# Fitting a minibinder to a response regulatory domain

A phenylalanine projects from a helix of the target, a response regulatory domain-containing protein from Alphaproteobacteria. An 86-residue minibinder with three helices covers this ring and nearby loops. All structures here, and every rise or fall in binding, come from computation and have not been checked by measurement.

Target sequence: MAPSVSPLRIFYLEDNPLIVFHIEAMIEDLGYVFAGSASSFADLVGRIETIEVDGVLVDIDLADGRTGPAAAKWLRQRGIPSIFVTGQEAIAAEYPETALATIGKPVSESELAEKLELFRLTSSTSKTI

Starting binder: QSSSLSERQLEIFEEFLKESGLSPDKLSKDELIEFAKKLAEKTIELFREEAEEKGLSEREYRRFARKVDRRFKRIAELLWEEAKKQ

Each variant is made from, and compared with, the template, meaning the best design so far. Residues belong to the binder unless marked as the target's.

## Around target P106 and F21

What does L56M do to a loop residue resting on target P106?

Result: A predicted gain, and L56M enters the template. Methionine keeps that contact while others shift, with F13 reaching target F21. The flexible side chain may let the binder settle differently.

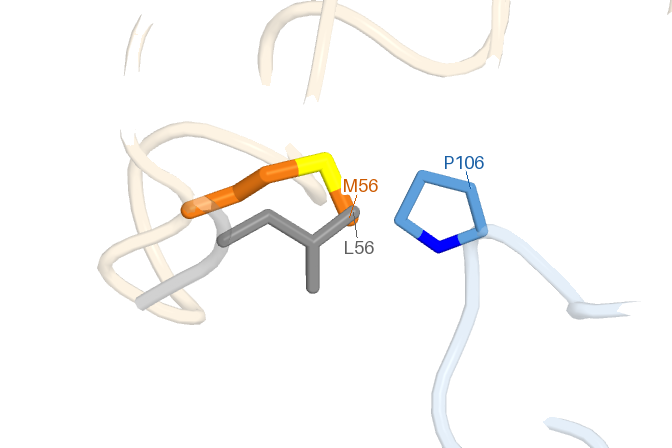
L56M beside target P106, with the old side chain gray, the new one orange and the target blue. The close-ups each come from a single predicted structure, whose polar contacts are dashed; the discussion ignores those that don't recur across predictions.

How do F47I, E53H, F64K and V68L fare together? F47 contacts target I19, H22, K105 and P106, and F64 shares that proline. E53 grazes target G87, and V68 target H22.

Result: Predicted affinity is lower. I47 retains only target H22, which L68 also meets, and K64 trades the proline for a hydrogen bond to the target V107 backbone. Uncovering the proline may be the cost, though no edit is isolated.

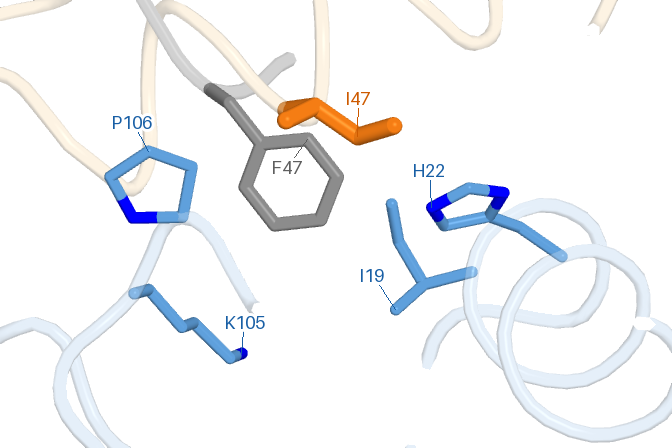
F47I with target I19, H22, K105 and P106.

What follows from Q9E, F13Q, E50D and I75V? Q9, F13 and I75 surround target F21, while E50 lies against target G87 and K105.

Result: A large predicted loss, with no reliable bound arrangement. Thinning the nonpolar cover of the target's ring is a plausible cause.

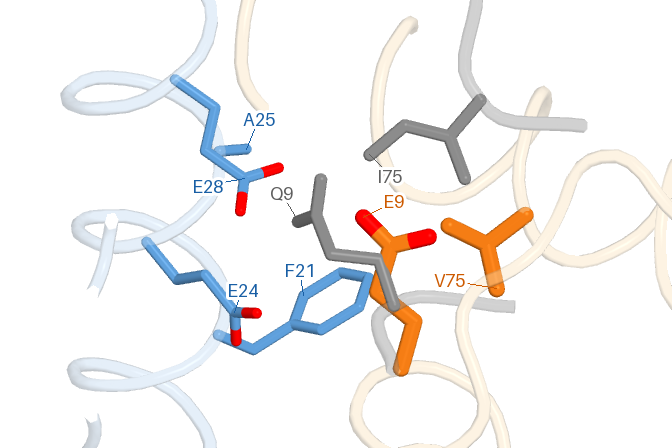
Q9E and I75V near target F21, E24, A25 and E28.

What about R8K, E50D, A51L and E53D? R8 forms a salt bridge with target E24, A51 touches target P106, and both glutamates lie by target G87.

Result: The modelled interaction gets much weaker, and the binder's placement becomes uncertain. Leucine might crowd the proline, or lysine might pair less well with the acid.

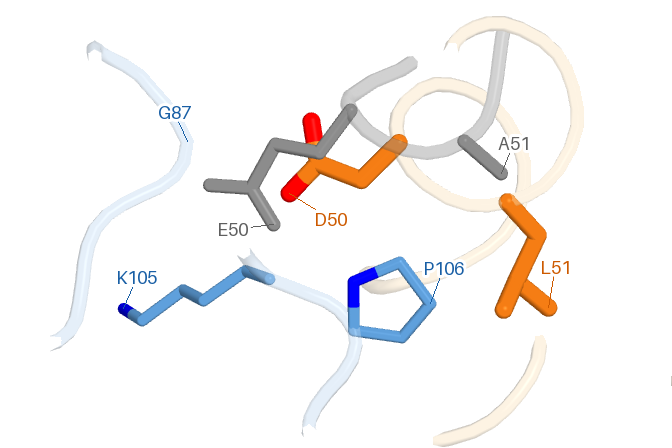
E50D and A51L near target G87, K105 and P106.

Does E50D alone matter, shortening a helix 2 side chain that touches target G87 and K105?

Result: It is predicted to improve binding and is kept. Aspartate contacts only target K105, perhaps holding its negative charge near the lysine with less flexibility. The two preceding losses therefore seem to involve the accompanying edits.

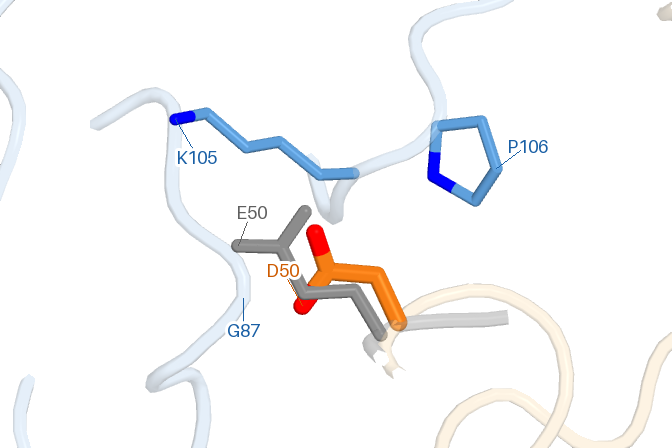
E50D with target G87, K105 and P106.

## The binder's N-terminal tail

What comes of S2N, at a position with no lasting target contact?

Result: Predicted affinity is about the same, so the template stands. Asparagine finds no steady partner either.

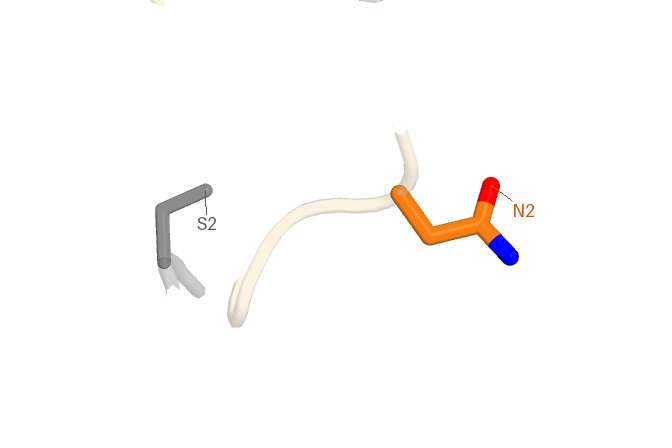
S2N, with the old binder overlaid on the new pose and no target residue nearby.

And Q1S, at the equally unengaged tip of the chain?

Result: No clear predicted change, and the edit is dropped. Serine stays free of the target. Elsewhere R74 loses a salt bridge to target D29, apparently at little cost.

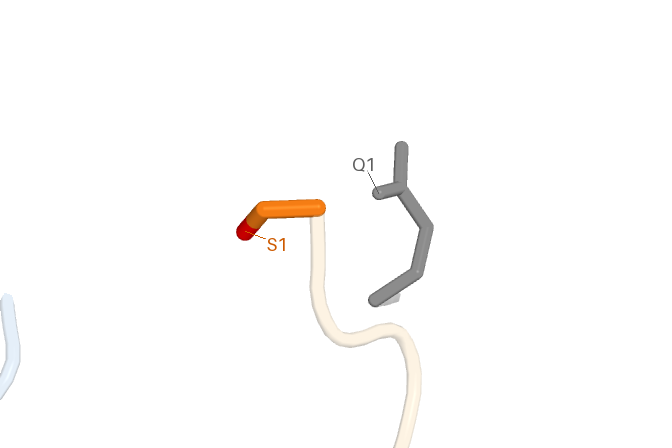
Q1S, with the old binder overlaid on the new pose and no target residue in range.

## Along the target helix from I19 to D29

How does F47L affect the helix 2 contact with target I19, H22, K105 and P106?

Result: The modelled interaction holds level, and the template keeps F47. Leucine preserves all but target H22, which F64 picks up. Unlike the earlier isoleucine, it still reaches the target loop, suggesting that shape matters more than aromaticity.

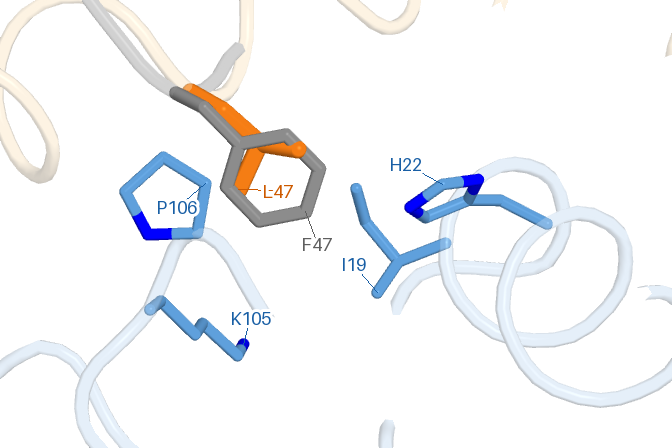
F47L among target I19, H22, K105 and P106.

What does R8K do by itself? This helix 1 arginine pairs with target E24, leans on target F34 and hydrogen-bonds to target S37.

Result: It is predicted to impair binding. Lysine still touches target E24 and F34 but loses the salt bridge and hydrogen bond. In this template, new bonds from S6 and Q9 to target E24 apparently fail to compensate.

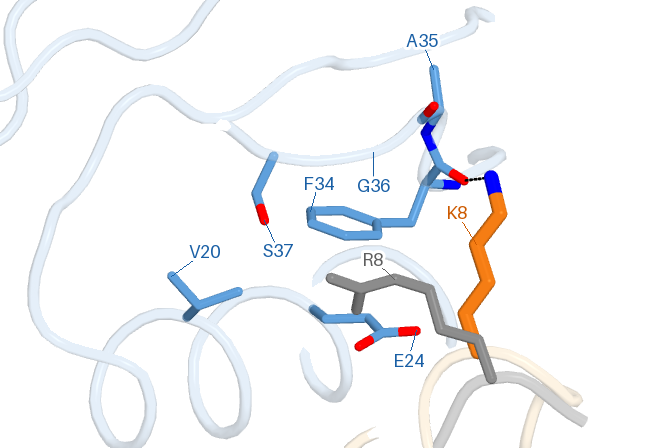
R8K near target E24, F34 and S37.

What happens with V68A, where helix 3 only brushes target H22?

Result: A predicted loss. Alanine brushes the same histidine, so the contacts offer no clear explanation.

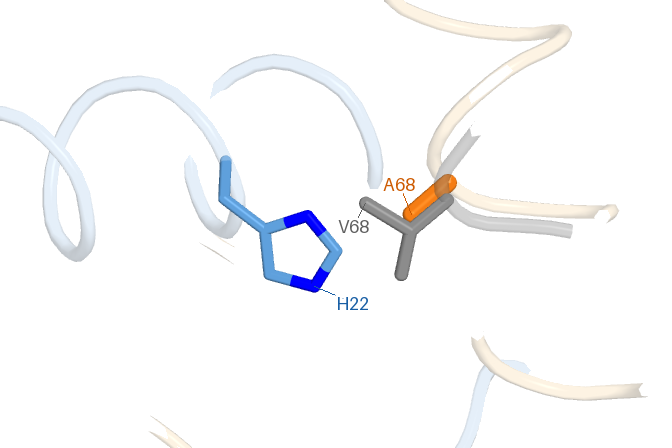
V68A beside target H22.

How do S2N, I12M, E52K and E53R combine? I12, in helix 1, sits on target F21, and the other three have no steady target partner.

Result: Predicted affinity is higher, and all four join the template. M12 spans target V20 and F21, and R53 hydrogen-bonds to the target G87 backbone. N2 skims target E28 and D29, while K52 stays free. The longer reach of methionine and arginine may help, but the credit cannot be divided.

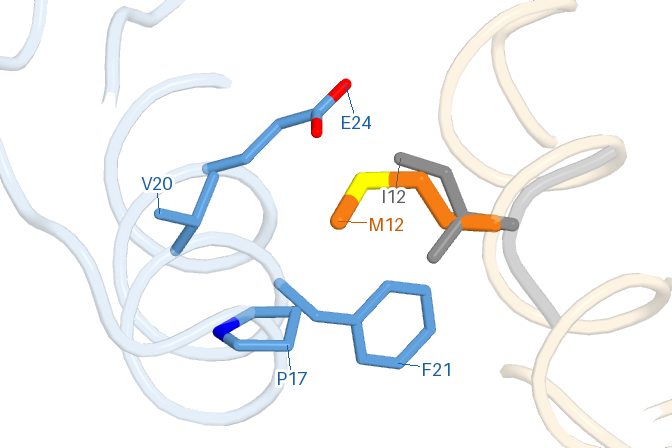
I12M with target P17, V20, F21 and E24.

What is the effect of R8M, K54M, V68A and R71K? R8 pairs with target E24, K54 with target E111, and R71 with target D29 and E109. K54 also bonds to the target backbone, and V68 grazes target H22.

Result: Predicted affinity is far lower, and no dependable complex emerges. Methionine cannot form salt bridges, which may contribute, and V68A was already unfavorable alone.

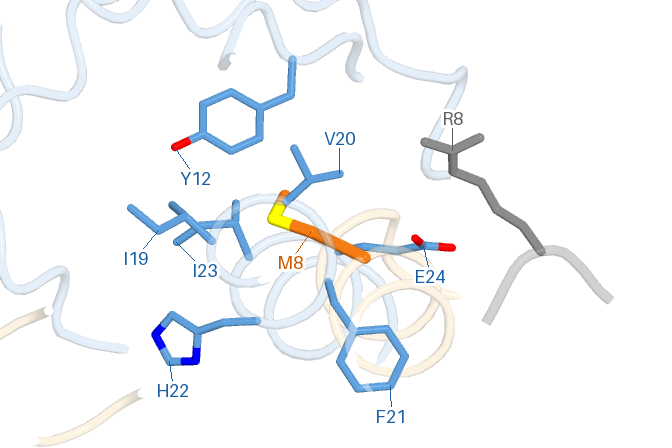
R8M, overlaid on the earlier pose, near target V20, F21 and E24.

Where do S3G, R8S, F47L and R71I lead? S3 is free, R8 meets target E24, F34 and S37, and F47 spans the target's helix and loop. Besides its salt bridges, R71 rests on target A25 and M26.

Result: The modelled interaction gets stronger, and all four are carried forward. S8 hydrogen-bonds to target E24, while I71 only skims the helix. L47 releases target H22, and F64 and V68 close onto it. Better nonpolar packing may outweigh the lost salt bridges, though no single edit can be credited.

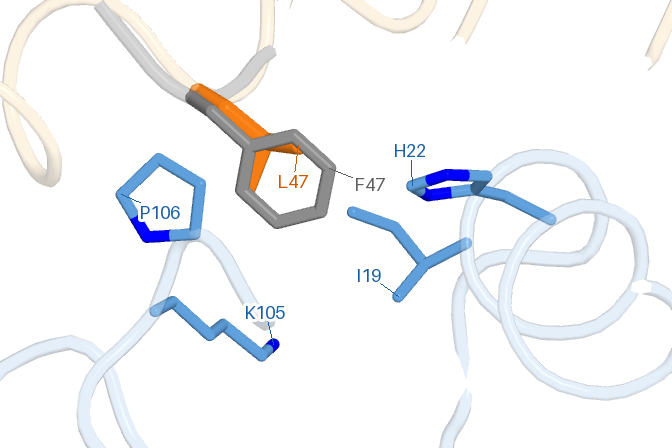
F47L beside target I19, H22, K105 and P106.

## The binder's tip and the target loop at G104

How does Q1S behave in this template, where Q1 still lacks a stable target contact?

Result: Predicted binding is essentially unchanged, and Q1 stays. Serine is likewise unattached, so the tip probably contributes little.

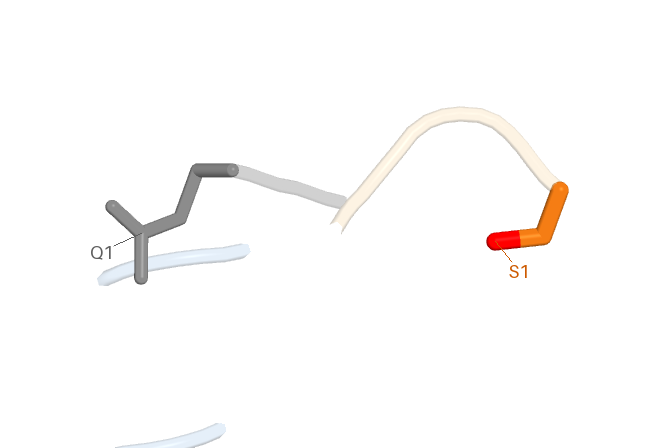
Q1S, with the old binder overlaid on the new pose and no target residue close by.

What does K54A do in helix 2? The lysine hydrogen-bonds to the backbone of target G104 and P106 and pairs with target E111.

Result: A large predicted loss, leaving no trustworthy docking. Alanine lacks both the reach and the charged amino group for those bonds. Losing that group could also account for the earlier variant containing K54M.

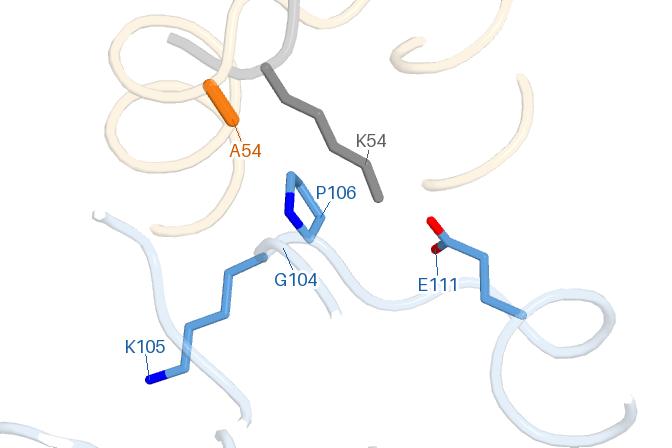
K54A, overlaid on the earlier pose, with target G104, K105, P106 and E111.

## The rings of target F21 and H22

What does V68F bring, now that the valine sits against target H22?

Result: The modelled interaction gets far weaker, with no well-defined placement. A phenyl ring probably overfills the space. Given the earlier loss with alanine, an intermediate size seems to suit it.

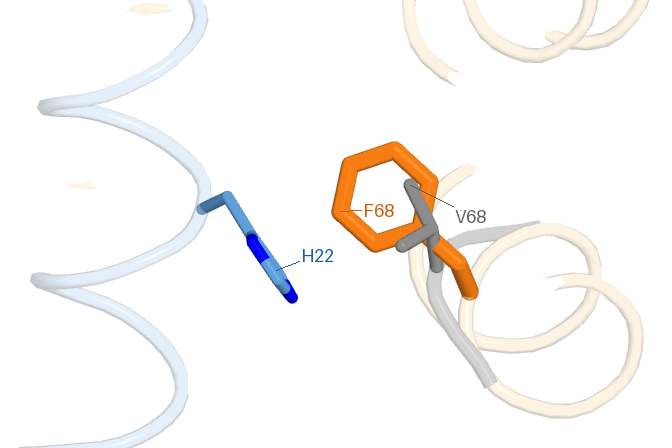
V68F, overlaid on the earlier pose, beside target H22.

How does F72L play out, where helix 3 contacts both target F21 and H22?

Result: It is predicted to impair binding severely, and the binder cannot be reliably positioned. Leucine is also nonpolar, but probably lacks the broad, flat surface needed to meet both rings.

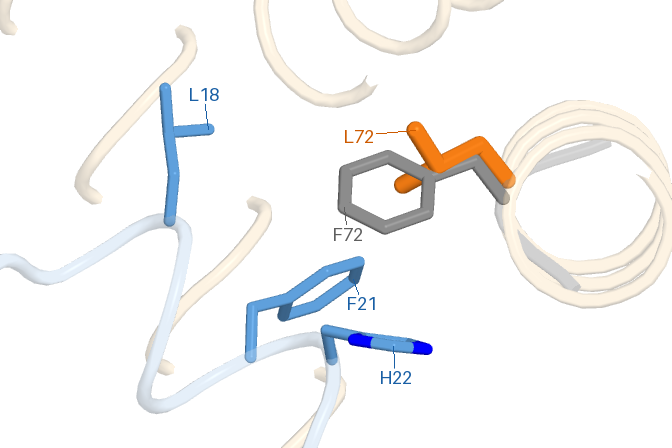
F72L, overlaid on the earlier pose, with target L18, F21 and H22.

What about Q9S, F13Y, L47M and R53L? Q9 touches target E24, F13 target F21, and L47 target I19, K105 and P106. R53 bonds to the target G87 backbone.

Result: Predicted affinity is much lower, without a convincing complex. Leucine cannot make arginine's hydrogen bond, and tyrosine may bury a hydroxyl, but the cause remains unresolved.

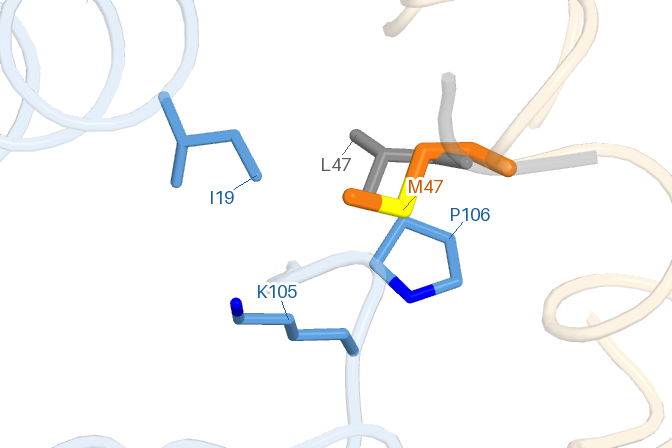
L47M with target I19, K105 and P106.

What does F16H change, where helix 1 covers target P17, L18 and F21?

Result: A large predicted loss. Histidine keeps target P17 and L18 but loses target F21, and F72 comes away from target H22. A smaller, more polar ring seems poorly matched to this hydrophobic patch.

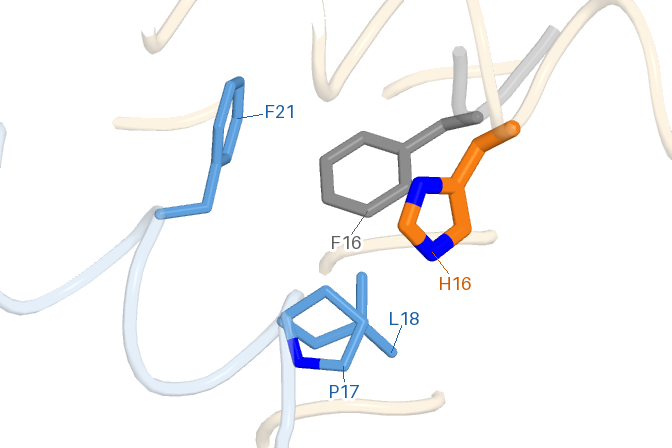
F16H with target P17, L18 and F21.

## The whole interface

The best design carries S2N, S3G, R8S, I12M, F47L, E50D, E52K, E53R, L56M and R71I, and its predicted affinity is far higher than the starting binder's.

Final binder: QNGSLSESQLEMFEEFLKESGLSPDKLSKDELIEFAKKLAEKTIELLREDAKRKGMSEREYRRFARKVDRIFKRIAELLWEEAKKQ

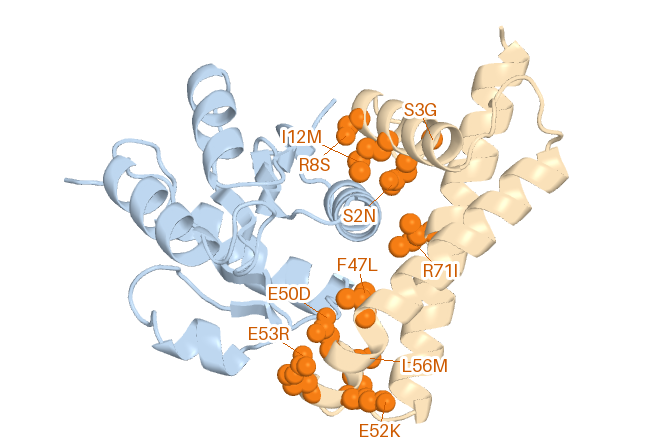
The final complex, with the target pale blue, the binder pale orange and changed side chains as orange spheres.

The predictions favor a close nonpolar fit around target F21 and H22: phenylalanine at binder positions 16 and 72 and valine at 68. M12, F13 and I75 complete the cover, though none was edited alone.

At the target loop from G104 to P106, they favor lysine at 54 to reach the backbone and target E111, methionine at 56, aspartate at 50, and leucine or phenylalanine at 47. Arginine at 53 adds a bond to target G87, although its own contribution is unknown.

The tail's first two positions tolerate the polar swaps tried. The salt bridges at 8 and 71 can be given up in at least one combination, even though R8K alone is unfavorable. The predictions argue against stripping the lysine from 54, putting a smaller side chain at 16 or 72, and either shrinking or greatly enlarging the valine at 68.